Biochemist: Which surface does this nanobody cover on its target, a Streptomyces TetR/AcrR family regulator's C-terminal ligand-binding domain?

Target: MLDIDIPDTGSLRGDLIALTEQVAALVTGVRTRAVVRALASGTGLADDELAALARDFFADRFAREQPVFARAAARGELPPGADPKLLLDLIAGAVWVRAVLRNEPVPPGFAAAVVDGVLPGTG

Starting nanobody: QVQLVESGGGLVQPGGSLRLSCAASGSISSFVAIGWYRQAPGEQRESVASMTGDGEPVYADSVKGRFTISRDNAKNTVALQMNSLKPEDTAVYYCHAVVDEGGRWDQYWGQGTQVTVSS

Predicted complex (target, then binder):
């Protein structure tokens, strides 16, 4: 349910848009948003098992997303000095600020706009 | 920190073959990717063939079926076998590596080796 399918669209841009859309779906989805937001808030719940799940979820997601960037590097699409963890933080962060902190809809085209904002050639 | 040294360039007739080699100072099995770019005069540098850490090759469309990338972890080298060469393949060929250095993926380049395909 909280699992993320790692995209392989043939381009870094397409893959990052797909990942951004999946993040948005998780944090806004009727069946997933409460669990995802609880995991993100970290500990403070009565159950150490949930804190361990949160750590495992986020660590596993990051490790599984690395192939997106390795394929991009092999295709010559990797920006100079790229920091994949930072890039993922930026795109996920934009979704969380919009959807969770401001509690606003994620409009059509938001994922593409975010990705274009963090990749070279958009500035 | 990573040094890359190319060899094997030269002059060859159309339809001929060349084998480029790249020696790396770091362990290539630990690189995110290693491979080859080329740059013809007045053009931008373009990716030719690359190999990720998993060993999966990626080729530019213009060279598929003619070029083969391979690596030798024991010799710490990556090679590009170039067959059925065309004048449009004339360029300086650069070895290129992507290395994960504490979360930043830094890129390293060799000095280049000239390949000239001419009658």
């Amino acid at each position: 349910m909280l699992d993320i399918d790692i995209p392989d669209t043939g381009s870094l841009r397409g893959d990052l848009i797909a990942l951004t859309e999946q993040v948005a779906a998780l944090v806004t989805g009727v069946r997933t948003r409460a669990v995802v937001r609880a995991l993100a808030s970290g500990t403070g719940l009565a159950d150490d098992e949930l804190a361990a799940l949160a750590r495992d979820f986020f660590a596993d997601r990051f490790a599984r997303e690395q192939p997106v960037f390795a394929r991009a590097a092999a295709r010559g699409e990797l920006p100079p000095g790229a920091d994949p963890k930072l890039l993922l933080d930026l795109i996920a962060g934009a979704v969380w600020v919009r959807a969770v902190l401001r509690n606003e809809p994620v409009p059509p085209g938001f994922a593409a706009a975010v990705v274009d904002g963090v990749l070279p050639g958009t500035g | 920190q990573v040094q890359l040294v190319e060899s094997g360039g030269g002059l060859v007739q159309p339809g001929g073959s060349l084998r480029l080699s790249c020696a790396a100072s770091g362990s290539i099995s630990s690189f995110v990717a290693i491979g080859w770019y080329r740059q013809a005069p007045g053009e931008q540098r373009e990716s030719v063939a690359s190999m990720t850490g998993d060993g999966e090759p990626v080729y530019a469309d213009s060279v598929k079926g003619r070029f083969t990338i391979s690596r030798d972890n024991a010799k710490n080298t990556v090679a590009l076998q170039m067959n059925s060469l065309k004048p449009e393949d004339t360029a300086v060929y650069y070895c290129h590596a992507v290395v994960d250095e504490g979360g930043r993926w830094d890129q390293y380049w060799g000095q280049g080796t000239q390949v000239t395909v001419s009658s």

Structural biologist: It covers an alanine-rich helix face, from target Q66 to R75, and the following loop through P84. Numbering is sequential along each chain, not an antibody scheme. All structures and binding effects here are computed rather than measured.

Biochemist: What does V32→W do in the binder's CDR1?

Structural biologist: It ranks far lower than the start. V32 rests against target A70, whereas the variant has no reliable pose. The indole probably cannot fit so near the helix.

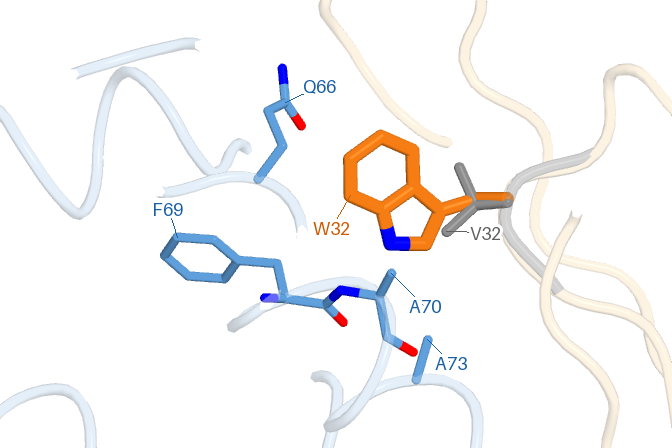
V32→W overlaid on the earlier pose near target F69, A70 and A73, with the old side chain gray, the new orange and target residues blue. These views use one predicted model apiece and draw its polar contacts as dashes; the discussion ignores those that don't recur across predictions.

Biochemist: And Q107→S, in CDR3?

Structural biologist: That ranks higher and becomes the current lead. Q107 hydrogen-bonds to the backbone of target L78. Serine makes no lasting contact, but binder D106 gains a hydrogen bond to the backbone of target G81. The shorter side chain may let CDR3 settle better.

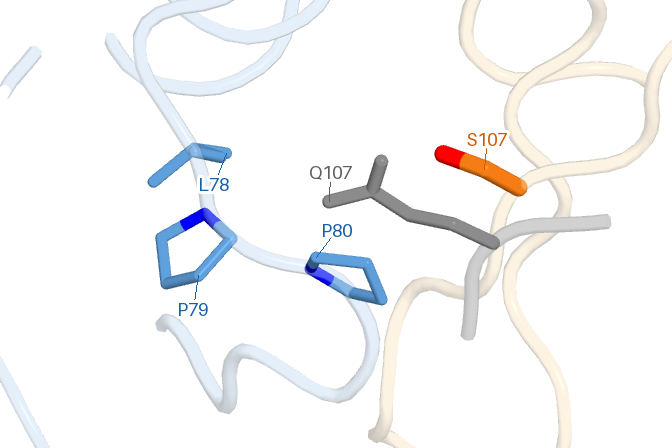
Q107→S beside target L78, P79 and P80.

Biochemist: What about A33→Y + D106→E?

Structural biologist: The pair is predicted to bind much more weakly than the current lead. A33 touches target A74 and D106 bonds to G81, but the variant cannot be placed confidently. Crowding by tyrosine is plausible, though the substitutions' effects cannot be separated.

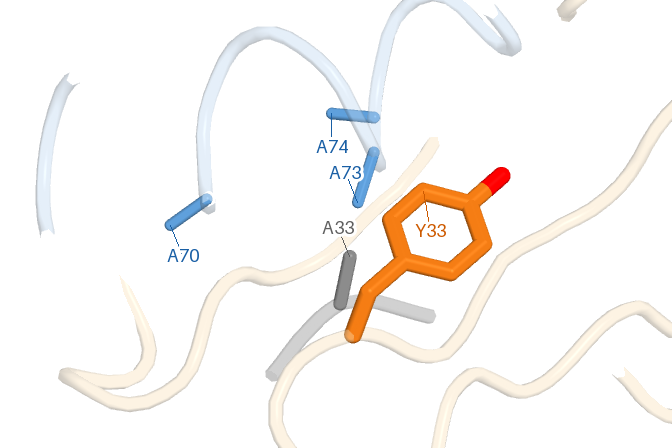
A33→Y near target A70, A73 and A74.

Biochemist: How does T52→V + D106→L fare?

Structural biologist: It ranks lower. In CDR2, valine keeps threonine's contact with target A70, while leucine only grazes G81, without aspartate's hydrogen bond. Binder A33 and S50 also lose target A74, including S50's hydrogen bond to its backbone. Both substitutions remove polar groups, and either could be responsible.

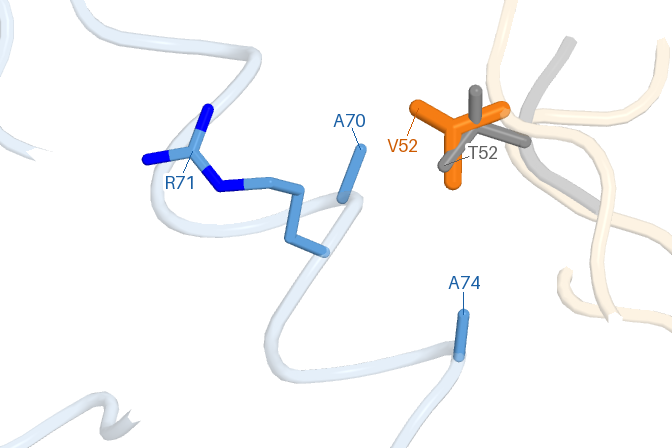
T52→V near target A70, R71 and A74.

Biochemist: And W105→I, in CDR3?

Structural biologist: Predicted binding is far weaker. W105 lies against target Q66, F69, A70, A73, L78 and P84, and its backbone hydrogen-bonds to those of G81 and A82. Isoleucine yields no dependable pose, suggesting that a short, branched side chain cannot replace a flat ring in this hydrophobic patch.

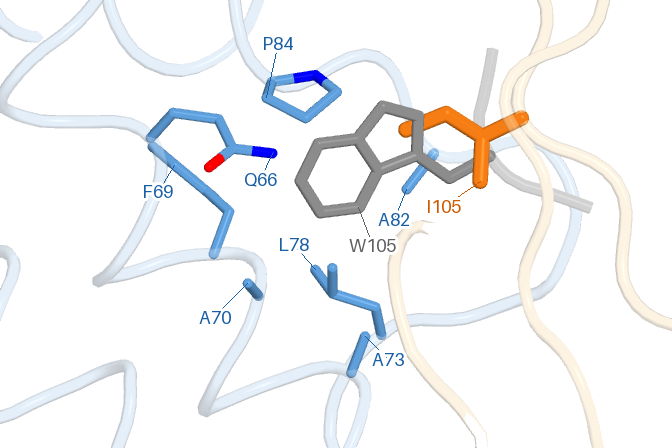
W105→I overlaid on the earlier pose near target F69, L78 and P84.

Biochemist: What happens with V32→P + V98→L?

Structural biologist: This variant ranks much lower. The valines touch target A70 and A73 respectively, and replacing them leaves the pose uncertain. Proline might distort CDR1, or leucine might crowd the helix from CDR3.

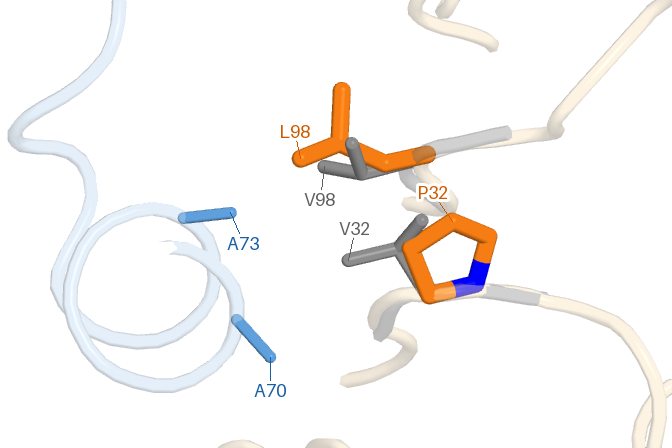
V32→P + V98→L overlaid on the earlier pose near target A70 and A73.

Biochemist: How about T52→L?

Structural biologist: It is predicted to bind more weakly. Leucine keeps target A70 and reaches R71, and binder Y37 gains a hydrogen bond to the backbone of A74. Yet A33 and S50 lose A74, as in the valine variant. Threonine's hydroxyl may help maintain that seating.

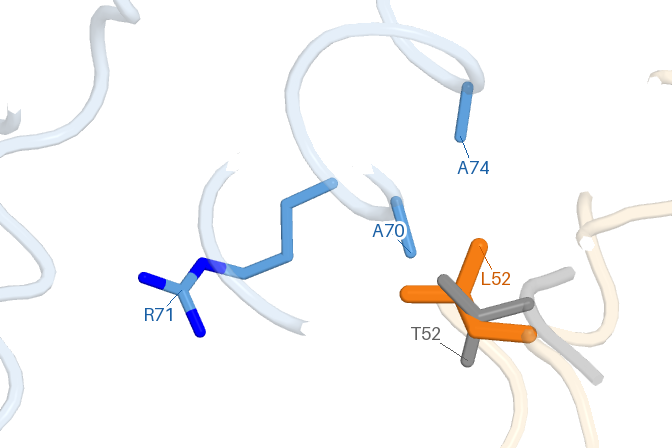
T52→L near target A70, R71 and A74.

Biochemist: And S50→D, also in CDR2?

Structural biologist: The variant falls far lower in rank. Serine nestles against target A74 and hydrogen-bonds to its backbone; aspartate gives no credible pose. A carboxylate normally cannot donate a hydrogen bond, and burying its charge is probably costly.

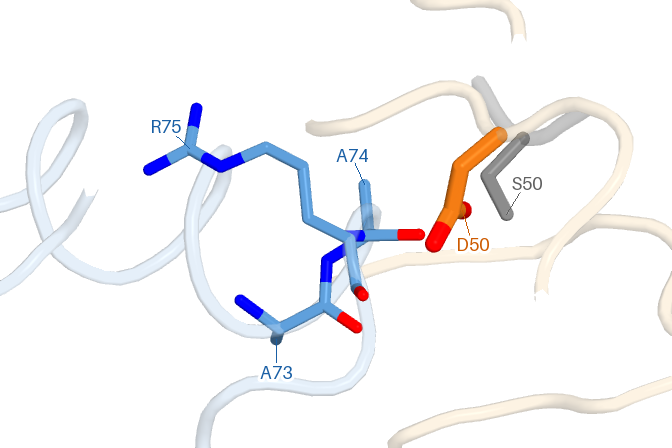
S50→D overlaid on the earlier pose near target A73, A74 and R75.

Biochemist: What does W105→Y do?

Structural biologist: It is predicted to bind more tightly and joins S107 in the current lead. Tyrosine gives up target Q66 and A70 but keeps F69, A73, L78, P84 and the backbone bonds to G81 and A82. Binder A33 gains A73, while D106 loses its bond to G81. The smaller ring may cover the patch while letting CDR1 approach more closely.

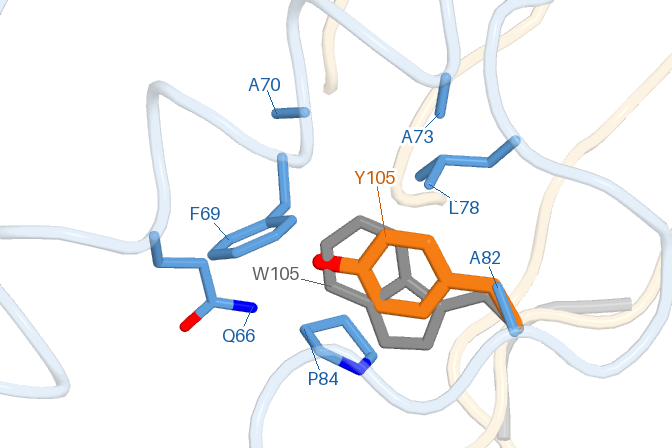
W105→Y among target F69, A73, L78 and P84.

Biochemist: And next door, R104→G?

Structural biologist: That ranks far lower, with no trustworthy pose. Arginine only brushes target G81, A82 and D83, so its contacts hardly explain the drop. Glycine may make CDR3 too flexible.

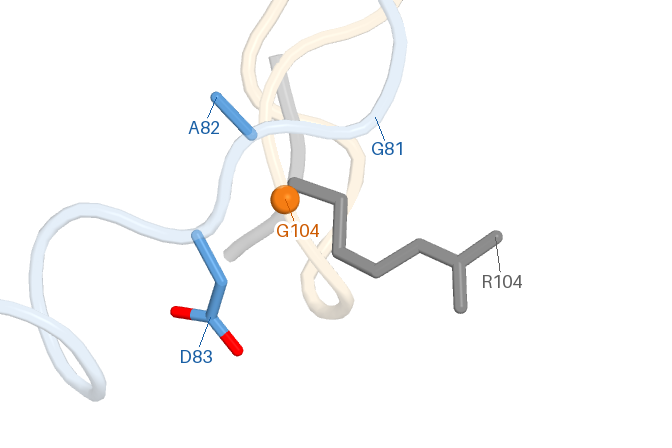
R104→G near target G81, A82 and D83.

Biochemist: What about G103→P?

Structural biologist: Weaker binding is predicted. Glycine skims target A82, D83 and P84. Proline presses against D83, but binder Y105 loses target A73, perhaps because the constrained backbone shifts the ring.

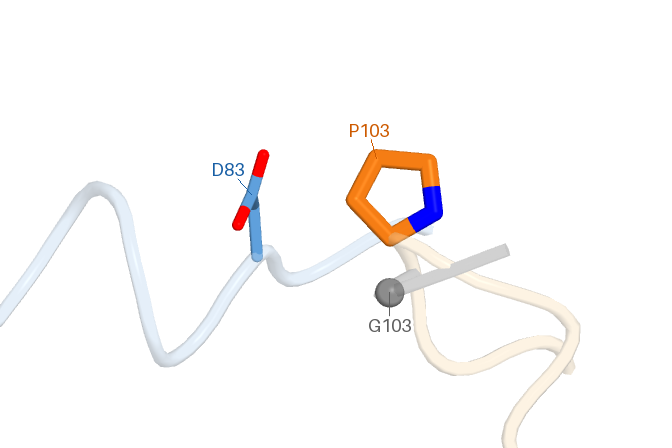
G103→P beside target D83.

Biochemist: How does V98→Y fare?

Structural biologist: It ranks much lower. Tyrosine keeps valine's contact with target A73 and adds L78, including a hydrogen bond to its backbone. Those gains do not explain the result; the extra bulk may introduce strain.

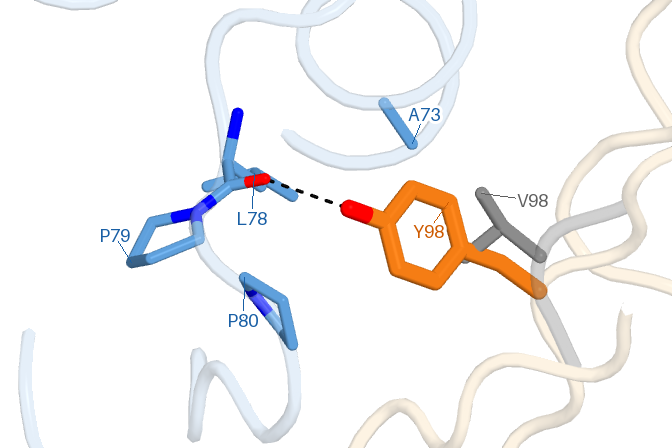
V98→Y near target A73 and L78.

Biochemist: And R104→P?

Structural biologist: Predicted binding is much weaker. Proline sits more firmly than arginine on target G81 and D83, but binder Y105 loses A73 and its backbone bond to G81. Proline probably bends CDR3 away from its pairing with the target loop.

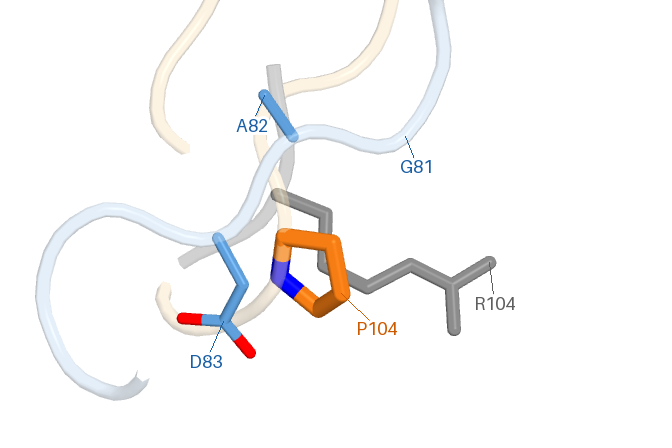
R104→P near target G81, A82 and D83.

Biochemist: What about R104→V?

Structural biologist: It ranks about level, and the current lead keeps arginine. Valine also rests on target G81 and D83, without Y105's losses. The charge therefore seems dispensable, while glycine and proline likely suffer from their unusual backbone behavior.

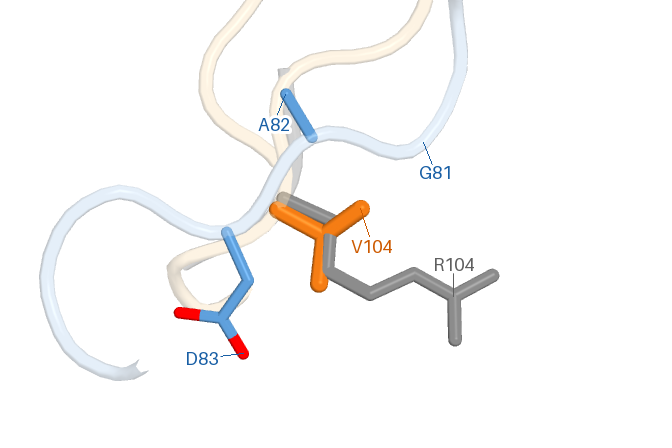
R104→V near target G81, A82 and D83.

Biochemist: And A33→Q, in CDR1?

Structural biologist: The variant ranks far lower and has no well-defined pose. Alanine fits against target A73 and A74, apparently leaving little room for more than a methyl group. That is also consistent with the variant containing Y33.

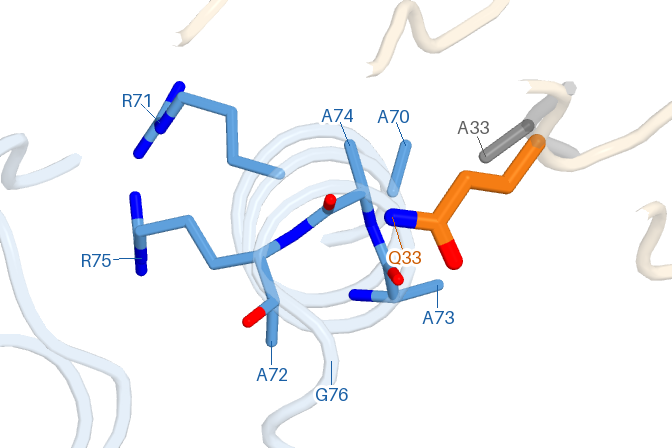
A33→Q overlaid on the earlier pose near target A70, A73 and A74.

Biochemist: What does V58→F + D106→Q do?

Structural biologist: Tighter binding is predicted, making it the current lead. In CDR2, phenylalanine keeps valine's contacts with target A74 and R75 and adds R71, which also gains a salt bridge with binder E56. Glutamine, like aspartate, scarcely meets G81. An aromatic ring suits arginine's flat, charged end, but neither substitution is isolated, so they share the credit.

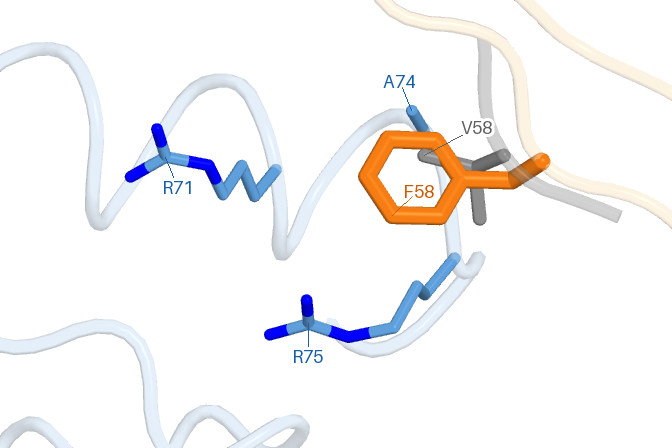
V58→F near target R71, A74 and R75.

Biochemist: Which design is best overall?

Structural biologist: The one carrying V58→F + W105→Y + D106→Q + Q107→S, which ranks far higher than the start and has a confidently predicted interface.

Final nanobody: QVQLVESGGGLVQPGGSLRLSCAASGSISSFVAIGWYRQAPGEQRESVASMTGDGEPFYADSVKGRFTISRDNAKNTVALQMNSLKPEDTAVYYCHAVVDEGGRYQSYWGQGTQVTVSS

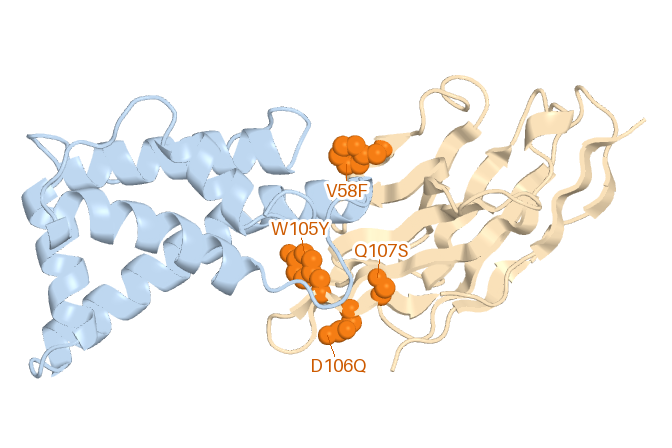
The final complex, with the target pale blue, the binder pale orange and side chains differing from the start as orange spheres.

Biochemist: So what does this target want from a binder?

Structural biologist: The predictions favor an aromatic ring at binder position 105, tyrosine over tryptophan, against target F69, A73, L78 and P84, with backbone pairing to G81 and A82. Facing target A70, A73 and A74, they favor compact binder residues: V32, A33 and V98, plus the hydroxyl-bearing S50 and T52. Binder F58, favored together with Q106, joins E56 at target R71, although E56 also lies near the like-charged target D8. Serine is preferred to glutamine at binder 107, and 104 accepts arginine or valine.

On the binder, the predictions argue against bulk at 32, 33 and 98, aspartate at 50, leucine at 52, proline at 103 or 104, and glycine at 104. Added contacts seem to help little when they disturb the fit on the helix or the pairing with the loop.